Engineer: The target is an addiction module antidote protein of the HigA family, from Paracoccaceae: MLQTLNSPTITEALDPVHPGEVLAEEFLAPKGLSAAALARHIGVPANRVSEIVAGRRAITGDTALRLAAAFGTSAEFWMGLQMRWELAVAARRGVGEVGPL

The starting nanobody, numbered sequentially, is: QVQLQESGGGSVQAGGSLKLSCAASGRAFSVFYLGWFRQAPGQDREFVATIDMFGSTYYADSVKGRFTISRDNAKNTGYLQMNSLKPEDTAVYYCAATALQDAHRVEKIQYWGQGTQVTVSS

Co-folded model of the target and the binder:
């Protein structure tokens, strides 16, 4: 639980960070690269990168491998960001009553 | 835009212990490699330890068995427990973070703390 008595949900734990924000702020901005320039470099349509940066598109395994090659990260770094984002969003929406088997 | 700040440095006699902390700001701390490097006067900054997003740890041979790296992602904090300290461990210790592979190499580190002095006297 977050801050007080029994904050009722995990939706208030931490602000989730979309992988696109990390891509834009930690990788593109320091290098002065646009989304379009990155898309050309990694060989994908320009809208794939721009939509990821805007927070509208998930990072897939294919994209993670391409970003890893371009930036020298692991692909797991990108998939880890995506995993945390998806879990945080799903938790905020809730999944109803699901008990253990 | 990760910012790192070390604390817990100080003076201790040989054989003693210290625990360093690294407070991190930044939204993706839990997926970065978190590491510690050190620099003695007149020497290059050298690798001490790193921990990846899965909790796997790696240590320089000179500190294996004496130092333990850990992280608490809920508190955005990393730690270095240093036991059985030797005068040779005297250095400024730097917290480090990177998304790049080969996080044991100085040139792969994206973010550095300001450093905290550890002095081990005989």
């Amino acid at each position: 639980m977050l801050q007080t008595l029994n904050s009722p949900t995990i939706t208030e734990a931490l602000d989730p960070v979309h992988p696109g924000e990390v891509l834009a702020e930690e990788f593109l901005a320091p290098k002065g690269l646009s989304a379009a320039a990155l898309a050309r470099h990694i060989g994908v349509p320009a809208n794939r990168v721009s939509e990821i940066v805007a927070g509208r598109r998930a990072i897939t395994g294919d994209t993670a491998l391409r970003l890893a090659a371009a930036f020298g990260t692991s692909a797991e770094f990108w998939m880890g960001l995506q995993m945390r984002w998806e879990l945080a969003v799903a938790a905020r929406r809730g999944v109803g009553e699901v008990g253990p088997l | 835009q990760v910012q790192l700040q070390e604390s817990g440095g100080g003076s201790v006699q040989a054989g003693g212990s210290l625990k360093l902390s690294c407070a991190a700001s930044g939204r993706a701390f839990s997926v970065f490699y978190l590491g510690w490097f050190r620099q003695a006067p007149g020497q290059d900054r050298e690798f001490v330890a790193t921990i990846d997003m899965f909790g796997s740890t790696y240590y320089a041979d000179s500190v294996k068995g004496r130092f333990t790296i850990s992280r608490d992602n809920a508190k955005n904090t990393g730690y270095l427990q240093m036991n059985s300290l030797k005068p040779e461990d005297t250095a400024v210790y730097y917290c480090a973070a990177t998304a790049l592979q080969d996080a044991h190499r100085v040139e792969k580190i994206q973010y550095w703390g300001q450093g905290t002095q550890v002095t081990v006297s005989s």

Analyst: Every structure and binding verdict here is computed rather than measured.

Engineer: With binder mutations V31F and Y111N, is predicted binding tightened or loosened?

Analyst: Loosened, by the look of it. V31 in CDR1 rests against target F77, G80 and L81, while Y111 in CDR3 hydrogen-bonds to target E26. The variant has no reliable placement. Phenylalanine may crowd the helix, or asparagine may fall short.

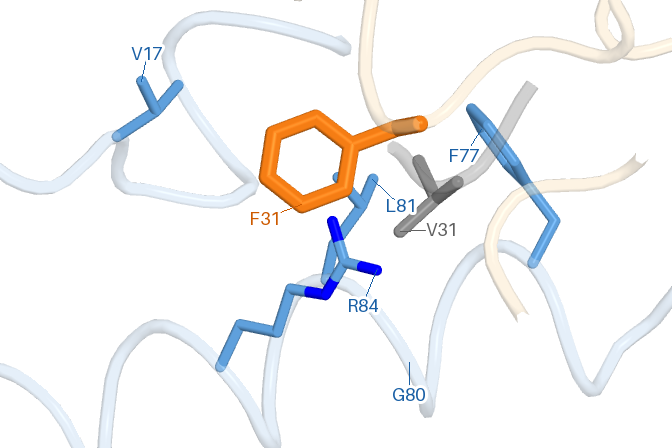
V31F near target F77, G80 and L81, with the old side chain gray, the new orange and target residues blue. Dashes in these pictures mark polar contacts in a single prediction; a bond that most other predictions lack is treated as absent in the text.

Engineer: In the model, do A99E and L100I tighten or loosen the complex?

Analyst: They loosen it greatly. In CDR3, A99 lies against target F77 and L100 against G72. The variant docks uncertainly. Burying a charge beside an aromatic ring could be costly, but isoleucine may contribute too.

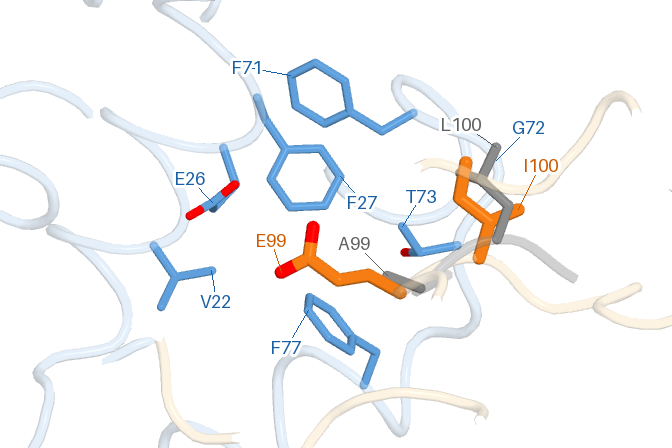
A99E and L100I overlaid on the earlier pose, near target F27, G72 and F77.

Engineer: Is Y111F predicted to be beneficial, detrimental or neutral?

Analyst: Neutral. Removing the hydroxyl ends the hydrogen bond to target E26, which the ring now only grazes. That bond seems dispensable.

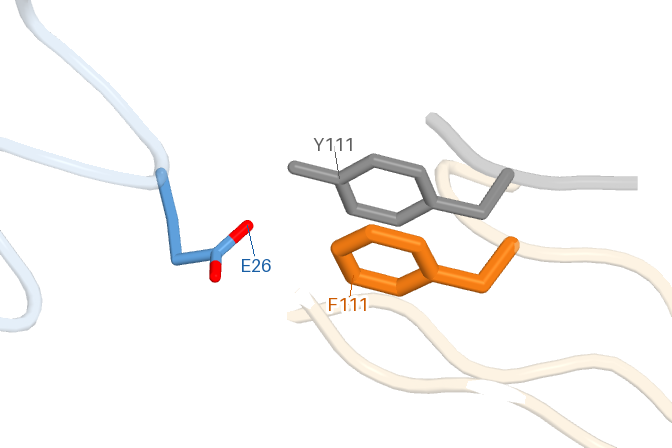
Y111F beside target E26.

Engineer: With V31S, is predicted binding tightened or loosened?

Analyst: Seemingly neither. Serine keeps valine's contacts with target F77 and L81, drops G80 and hydrogen-bonds to R84. The binder shifts, bringing its A99 against target F27. Gains and losses may cancel, and the starting design remains the template.

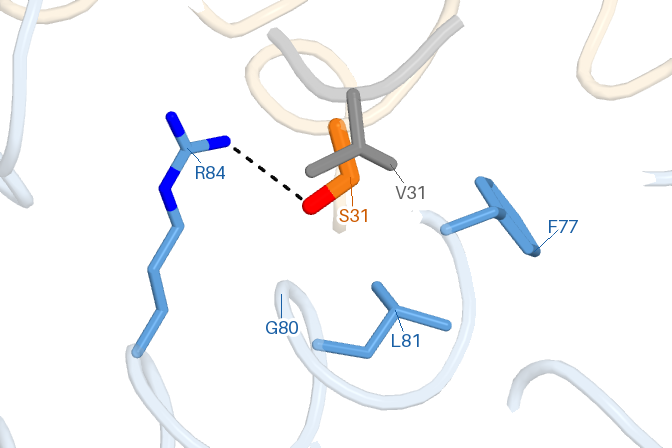
V31S among target F77, G80, L81 and R84.

Engineer: Do Q101F and Y111F together tighten or loosen the modelled complex?

Analyst: Neither; it is essentially unchanged. In CDR3, F101 lies along the target's G72–S74 loop and keeps glutamine's main-chain hydrogen bond to G72, which needs no particular side chain. F111 leans on target E26 without bonding to it.

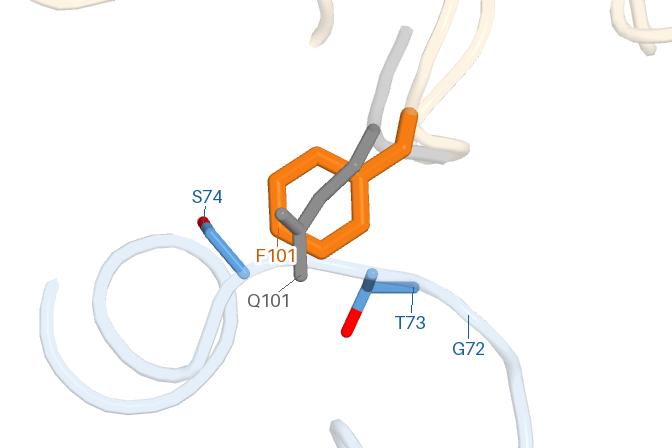
Q101F along target G72, T73 and S74.

Engineer: Choose a label for Y58E with Q101N: beneficial, detrimental or neutral.

Analyst: Beneficial, in the prediction. N101 keeps the main-chain bond and adds hydrogen bonds to the backbone of target G72, T73 and S74. Its shorter amide seems well placed for that loop. Position 58 in CDR2 makes no lasting contact either way, though this step cannot separate the two mutations. Both enter the template.

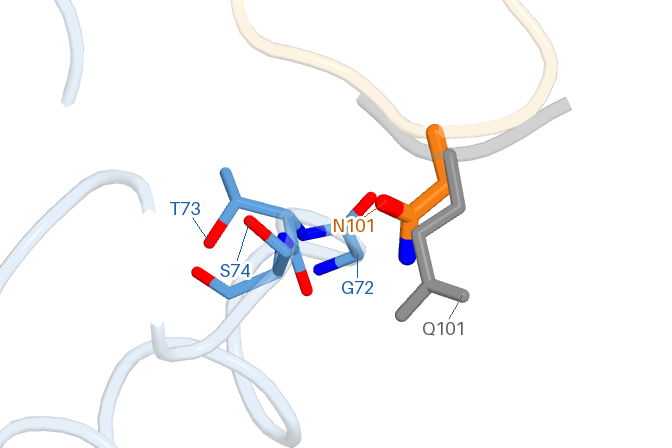
Q101N beside target G72, T73 and S74.

Engineer: Does F29H tighten or loosen predicted binding?

Analyst: It appears to tighten it, and is carried forward. F29 in CDR1 has no stable partner, whereas histidine meets target V17. As the binder repositions, its R27 trades target V17 for packing on E21 and a salt bridge to E25, and its F32 reaches E76. Binder S30 loses its bond to target R84, and binder V31 leaves F77. The benefit may come from this wider rearrangement.

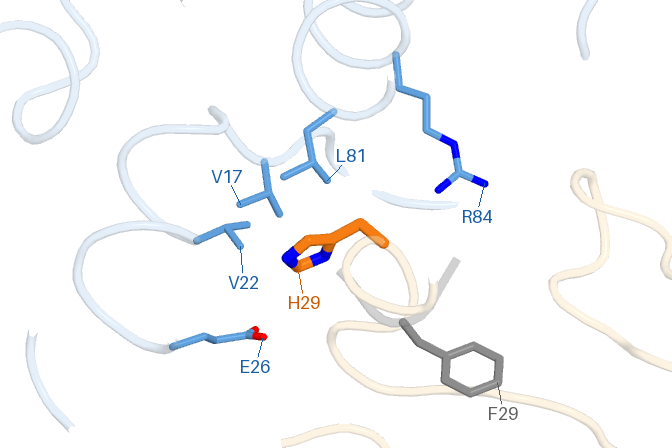
F29H near target V17, V22 and E26.

Engineer: In the model, do M53Y and A99V tighten or loosen the complex?

Analyst: They tighten it, and both stay. In CDR2, methionine touches target G80, while tyrosine lies against R84. V99 spans target F27 and F77, where alanine reaches only F77, plausibly filling that hydrophobic patch better. The pose moves too: binder F54 gains target G80 and M83, and binder R27 pairs with E26. Binder R27 and N101 lose packing against target E21 and G72, respectively. Neither mutation can take sole credit.

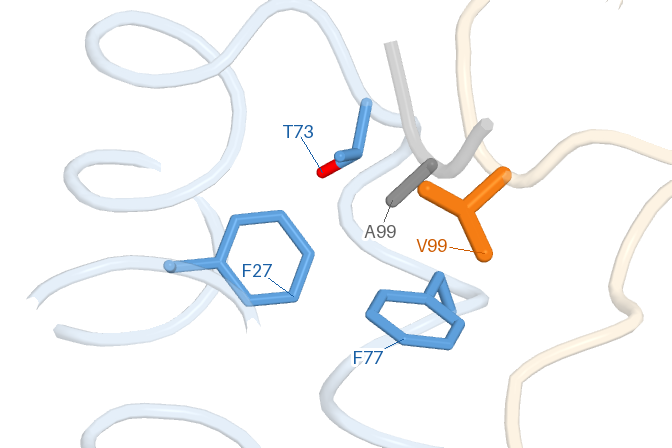
A99V beside target F27, T73 and F77.

Engineer: Which predicted label fits S30L?

Analyst: Beneficial, so it joins the template. Serine in CDR1 by now only brushes target E26, while leucine settles against it as the pose adjusts. Glutamate's stem is nonpolar, which may explain why leucine suits an acidic neighbor.

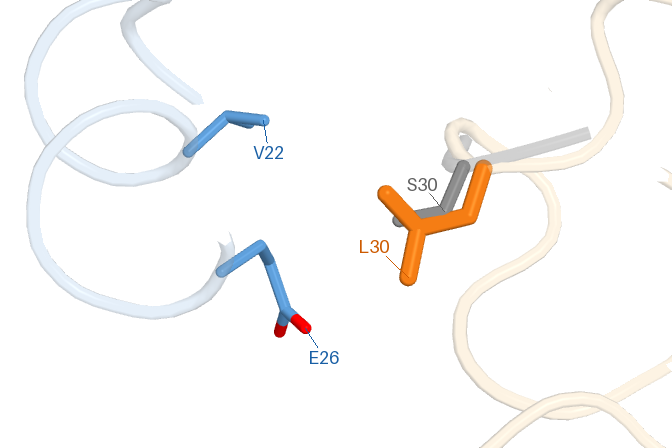
S30L near target V22 and E26.

Engineer: With F32L, is predicted binding tightened or loosened?

Analyst: Loosened sharply, by the look of it. F32 in CDR1 covers helical target residues E76 and F77, and with leucine no dependable pose emerges. The broad, flat ring seems to matter beyond being hydrophobic.

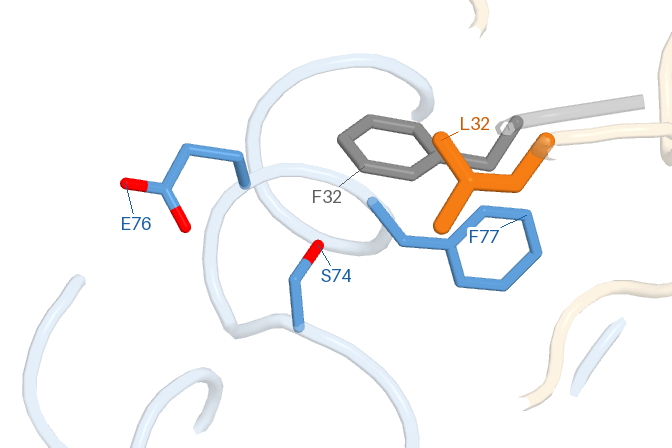
F32L near target S74, E76 and F77.

Engineer: What do Y33F and Y53R do to the modelled complex?

Analyst: They loosen it greatly, leaving its arrangement uncertain. Y33 in CDR1 only skims target S74, while Y53 rests on target R84. Arginine there could repel R84, though the lost hydroxyl at 33 may also matter.

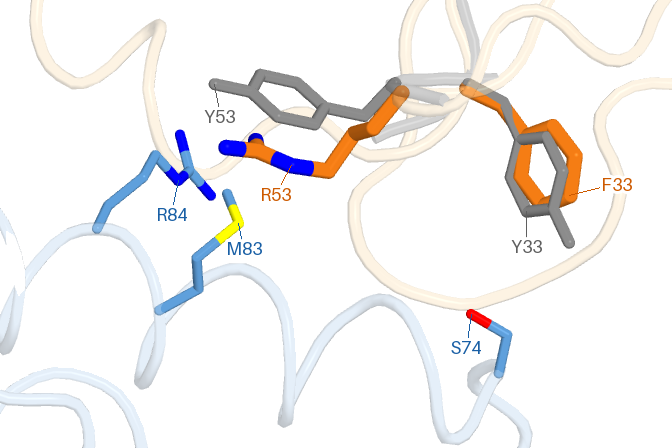
Y53R and Y33F overlaid on the earlier pose, near target S74, M83 and R84.

Engineer: Choose one label for N101F.

Analyst: Strongly detrimental, as predicted. The binder shifts, and asparagine's hydrogen bonds to the target's G72–S74 loop all vanish, leaving only packing against G72. Phenylalanine is tolerated in step five, but there it replaces glutamine, which lacks the extra bonds. This supports asparagine's role in step six.

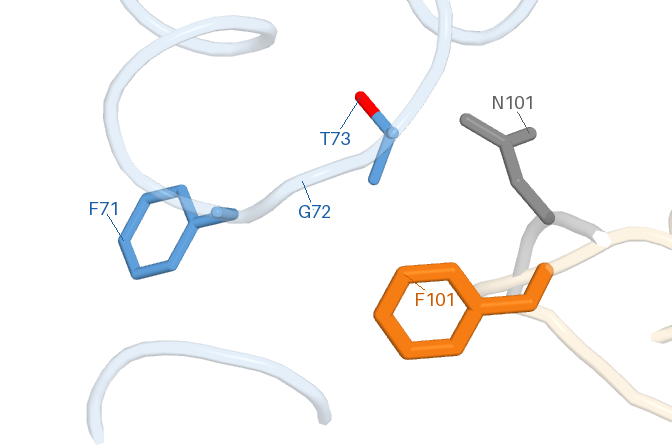
N101F near target F71, G72 and T73, with the old binder overlaid on the new pose.

Engineer: With Y53I, is predicted binding tightened or loosened?

Analyst: Loosened, apparently. Tyrosine lies against target R84, whereas isoleucine makes only glancing contact with G80 and R84. A short, branched side chain probably cannot match the ring's reach or its flat face.

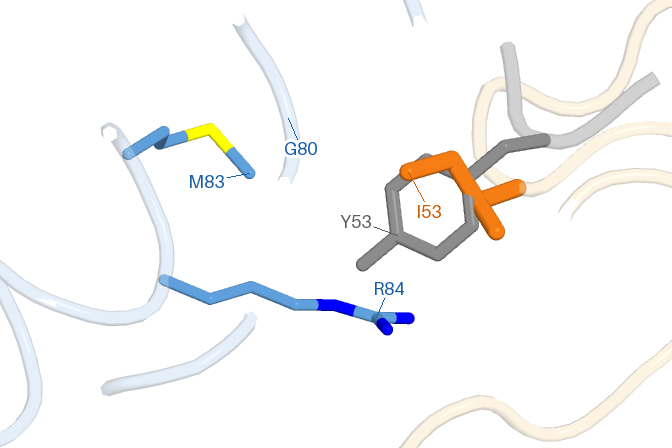
Y53I near target G80, M83 and R84.

Engineer: In the model, does L100N tighten or loosen the complex?

Analyst: Neither. Leucine now merely skirts target F71, G72 and T73, and asparagine similarly skirts the first two. With so little contact, polarity seems unimportant here. The template keeps leucine.

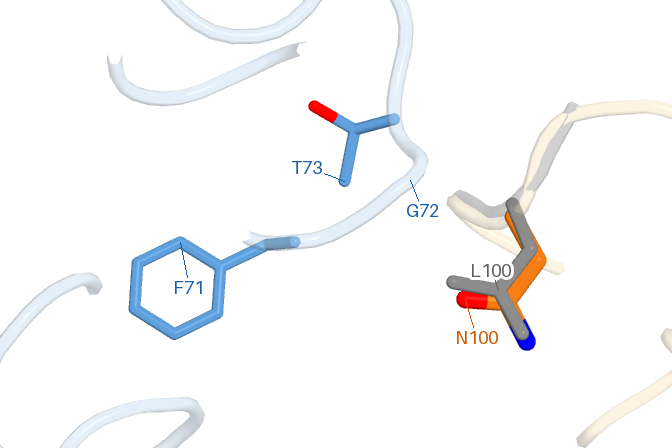
L100N near target F71, G72 and T73.

Engineer: How would you label R27N with V99F?

Analyst: Detrimental, according to the prediction. In CDR1, N27 gives up arginine's salt bridges to target E25 and E26. F99 touches the same target F27 and F77 as valine, and binder H29 gains target L81. Lost charge pairing or excess bulk could be responsible.

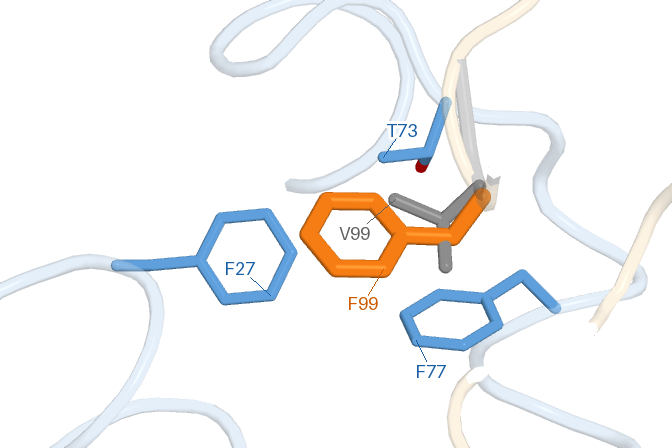
V99F beside target F27, T73 and F77.

Engineer: Does H29D tighten or loosen predicted binding?

Analyst: Seemingly neither. Histidine now rests on target V22, while aspartate lightly touches V22, F77, L81 and R84. The gain in step seven may therefore owe more to removing phenylalanine than to adding histidine.

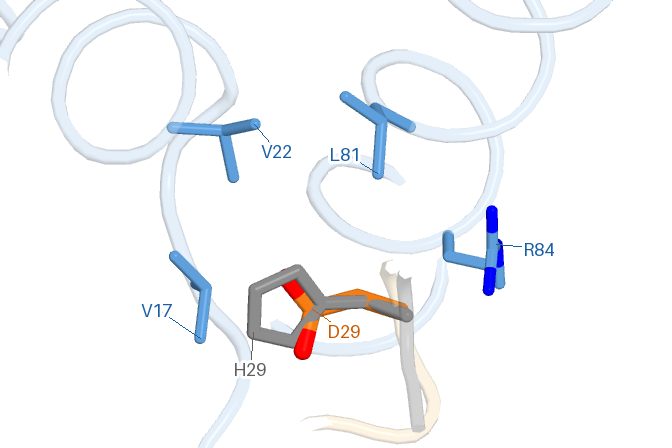
H29D near target V22, L81 and R84.

Engineer: Do F32L and Y53Q tighten or loosen the modelled complex?

Analyst: They loosen it greatly, with no trustworthy pose. The rings contacting target E76, F77 and R84 are both gone. F32L alone already causes a large predicted loss, so this says little about glutamine.

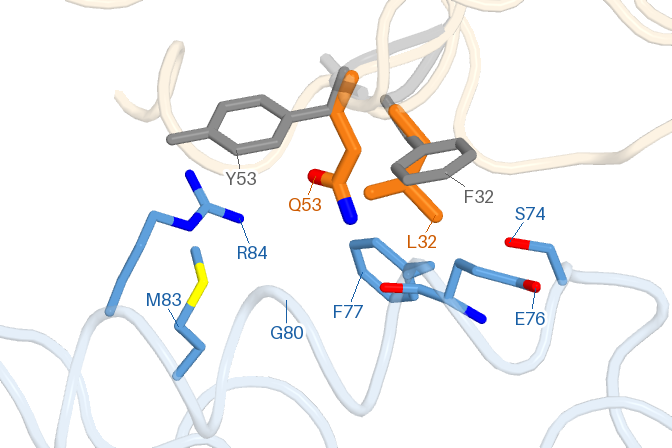
F32L and Y53Q overlaid on the earlier pose, near target E76, F77 and R84.

Engineer: Is R27G predicted to be beneficial, detrimental or neutral?

Analyst: Neutral, although the salt bridges to target E25 and E26 disappear. Exposed ion pairs often add little because water competes for them. This points toward V99F as the problem in step fifteen, though glycine and asparagine need not behave alike.

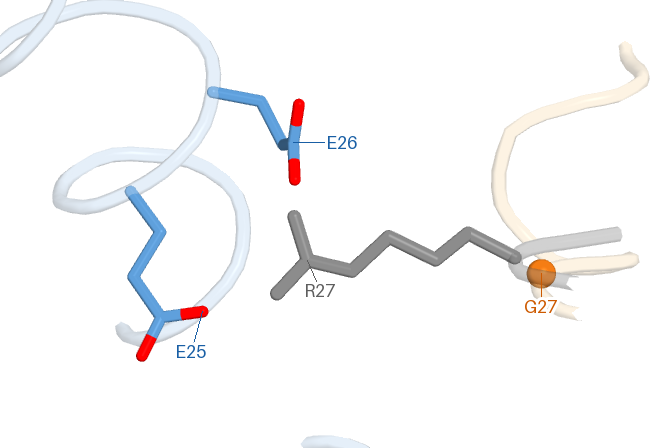
R27G beside target E25 and E26.

Engineer: Which design comes out best overall?

Analyst: The template carrying F29H, S30L, M53Y, Y58E, A99V and Q101N. It has a confidently modelled interface and is predicted to bind far better than the start: QVQLQESGGGSVQAGGSLKLSCAASGRAHLVFYLGWFRQAPGQDREFVATIDYFGSTEYADSVKGRFTISRDNAKNTGYLQMNSLKPEDTAVYYCAATVLNDAHRVEKIQYWGQGTQVTVSS

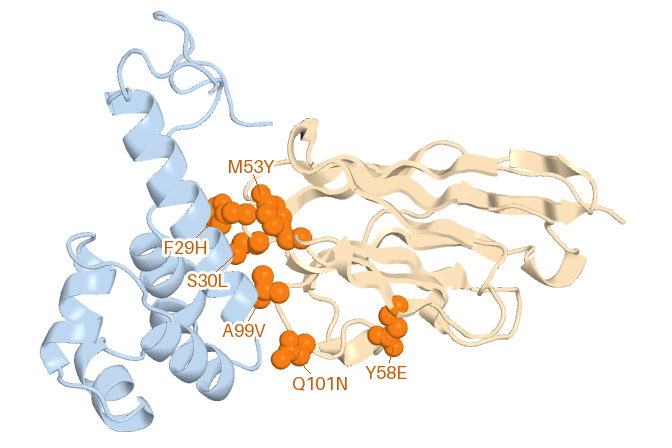
The final complex, with the target pale blue, the binder pale orange and side chains that differ from the start as orange spheres.

Engineer: So what does this target want from a binder?

Analyst: The predictions favor packing against its helices and hydrogen bonds to its loop. That means an aromatic ring at binder 32 over target E76 and F77, tyrosine at 53 against R84, and asparagine at 101 bonding to the G72–S74 backbone. Leucine at 30 suits target E26, and a compact hydrophobic residue at 99 seems to suit F27 and F77. Binder F54 covers target E76, G80 and M83, but no step varies it.

Positions 27, 100 and 111 tolerate the single substitutions tried, and 29 accepts histidine or aspartate. The predictions argue against leucine at 32, isoleucine at 53 and replacing N101 with phenylalanine. Less certainly, since the evidence comes from paired mutations, they disfavor charge or bulk at 99, phenylalanine at 31 and arginine facing target R84.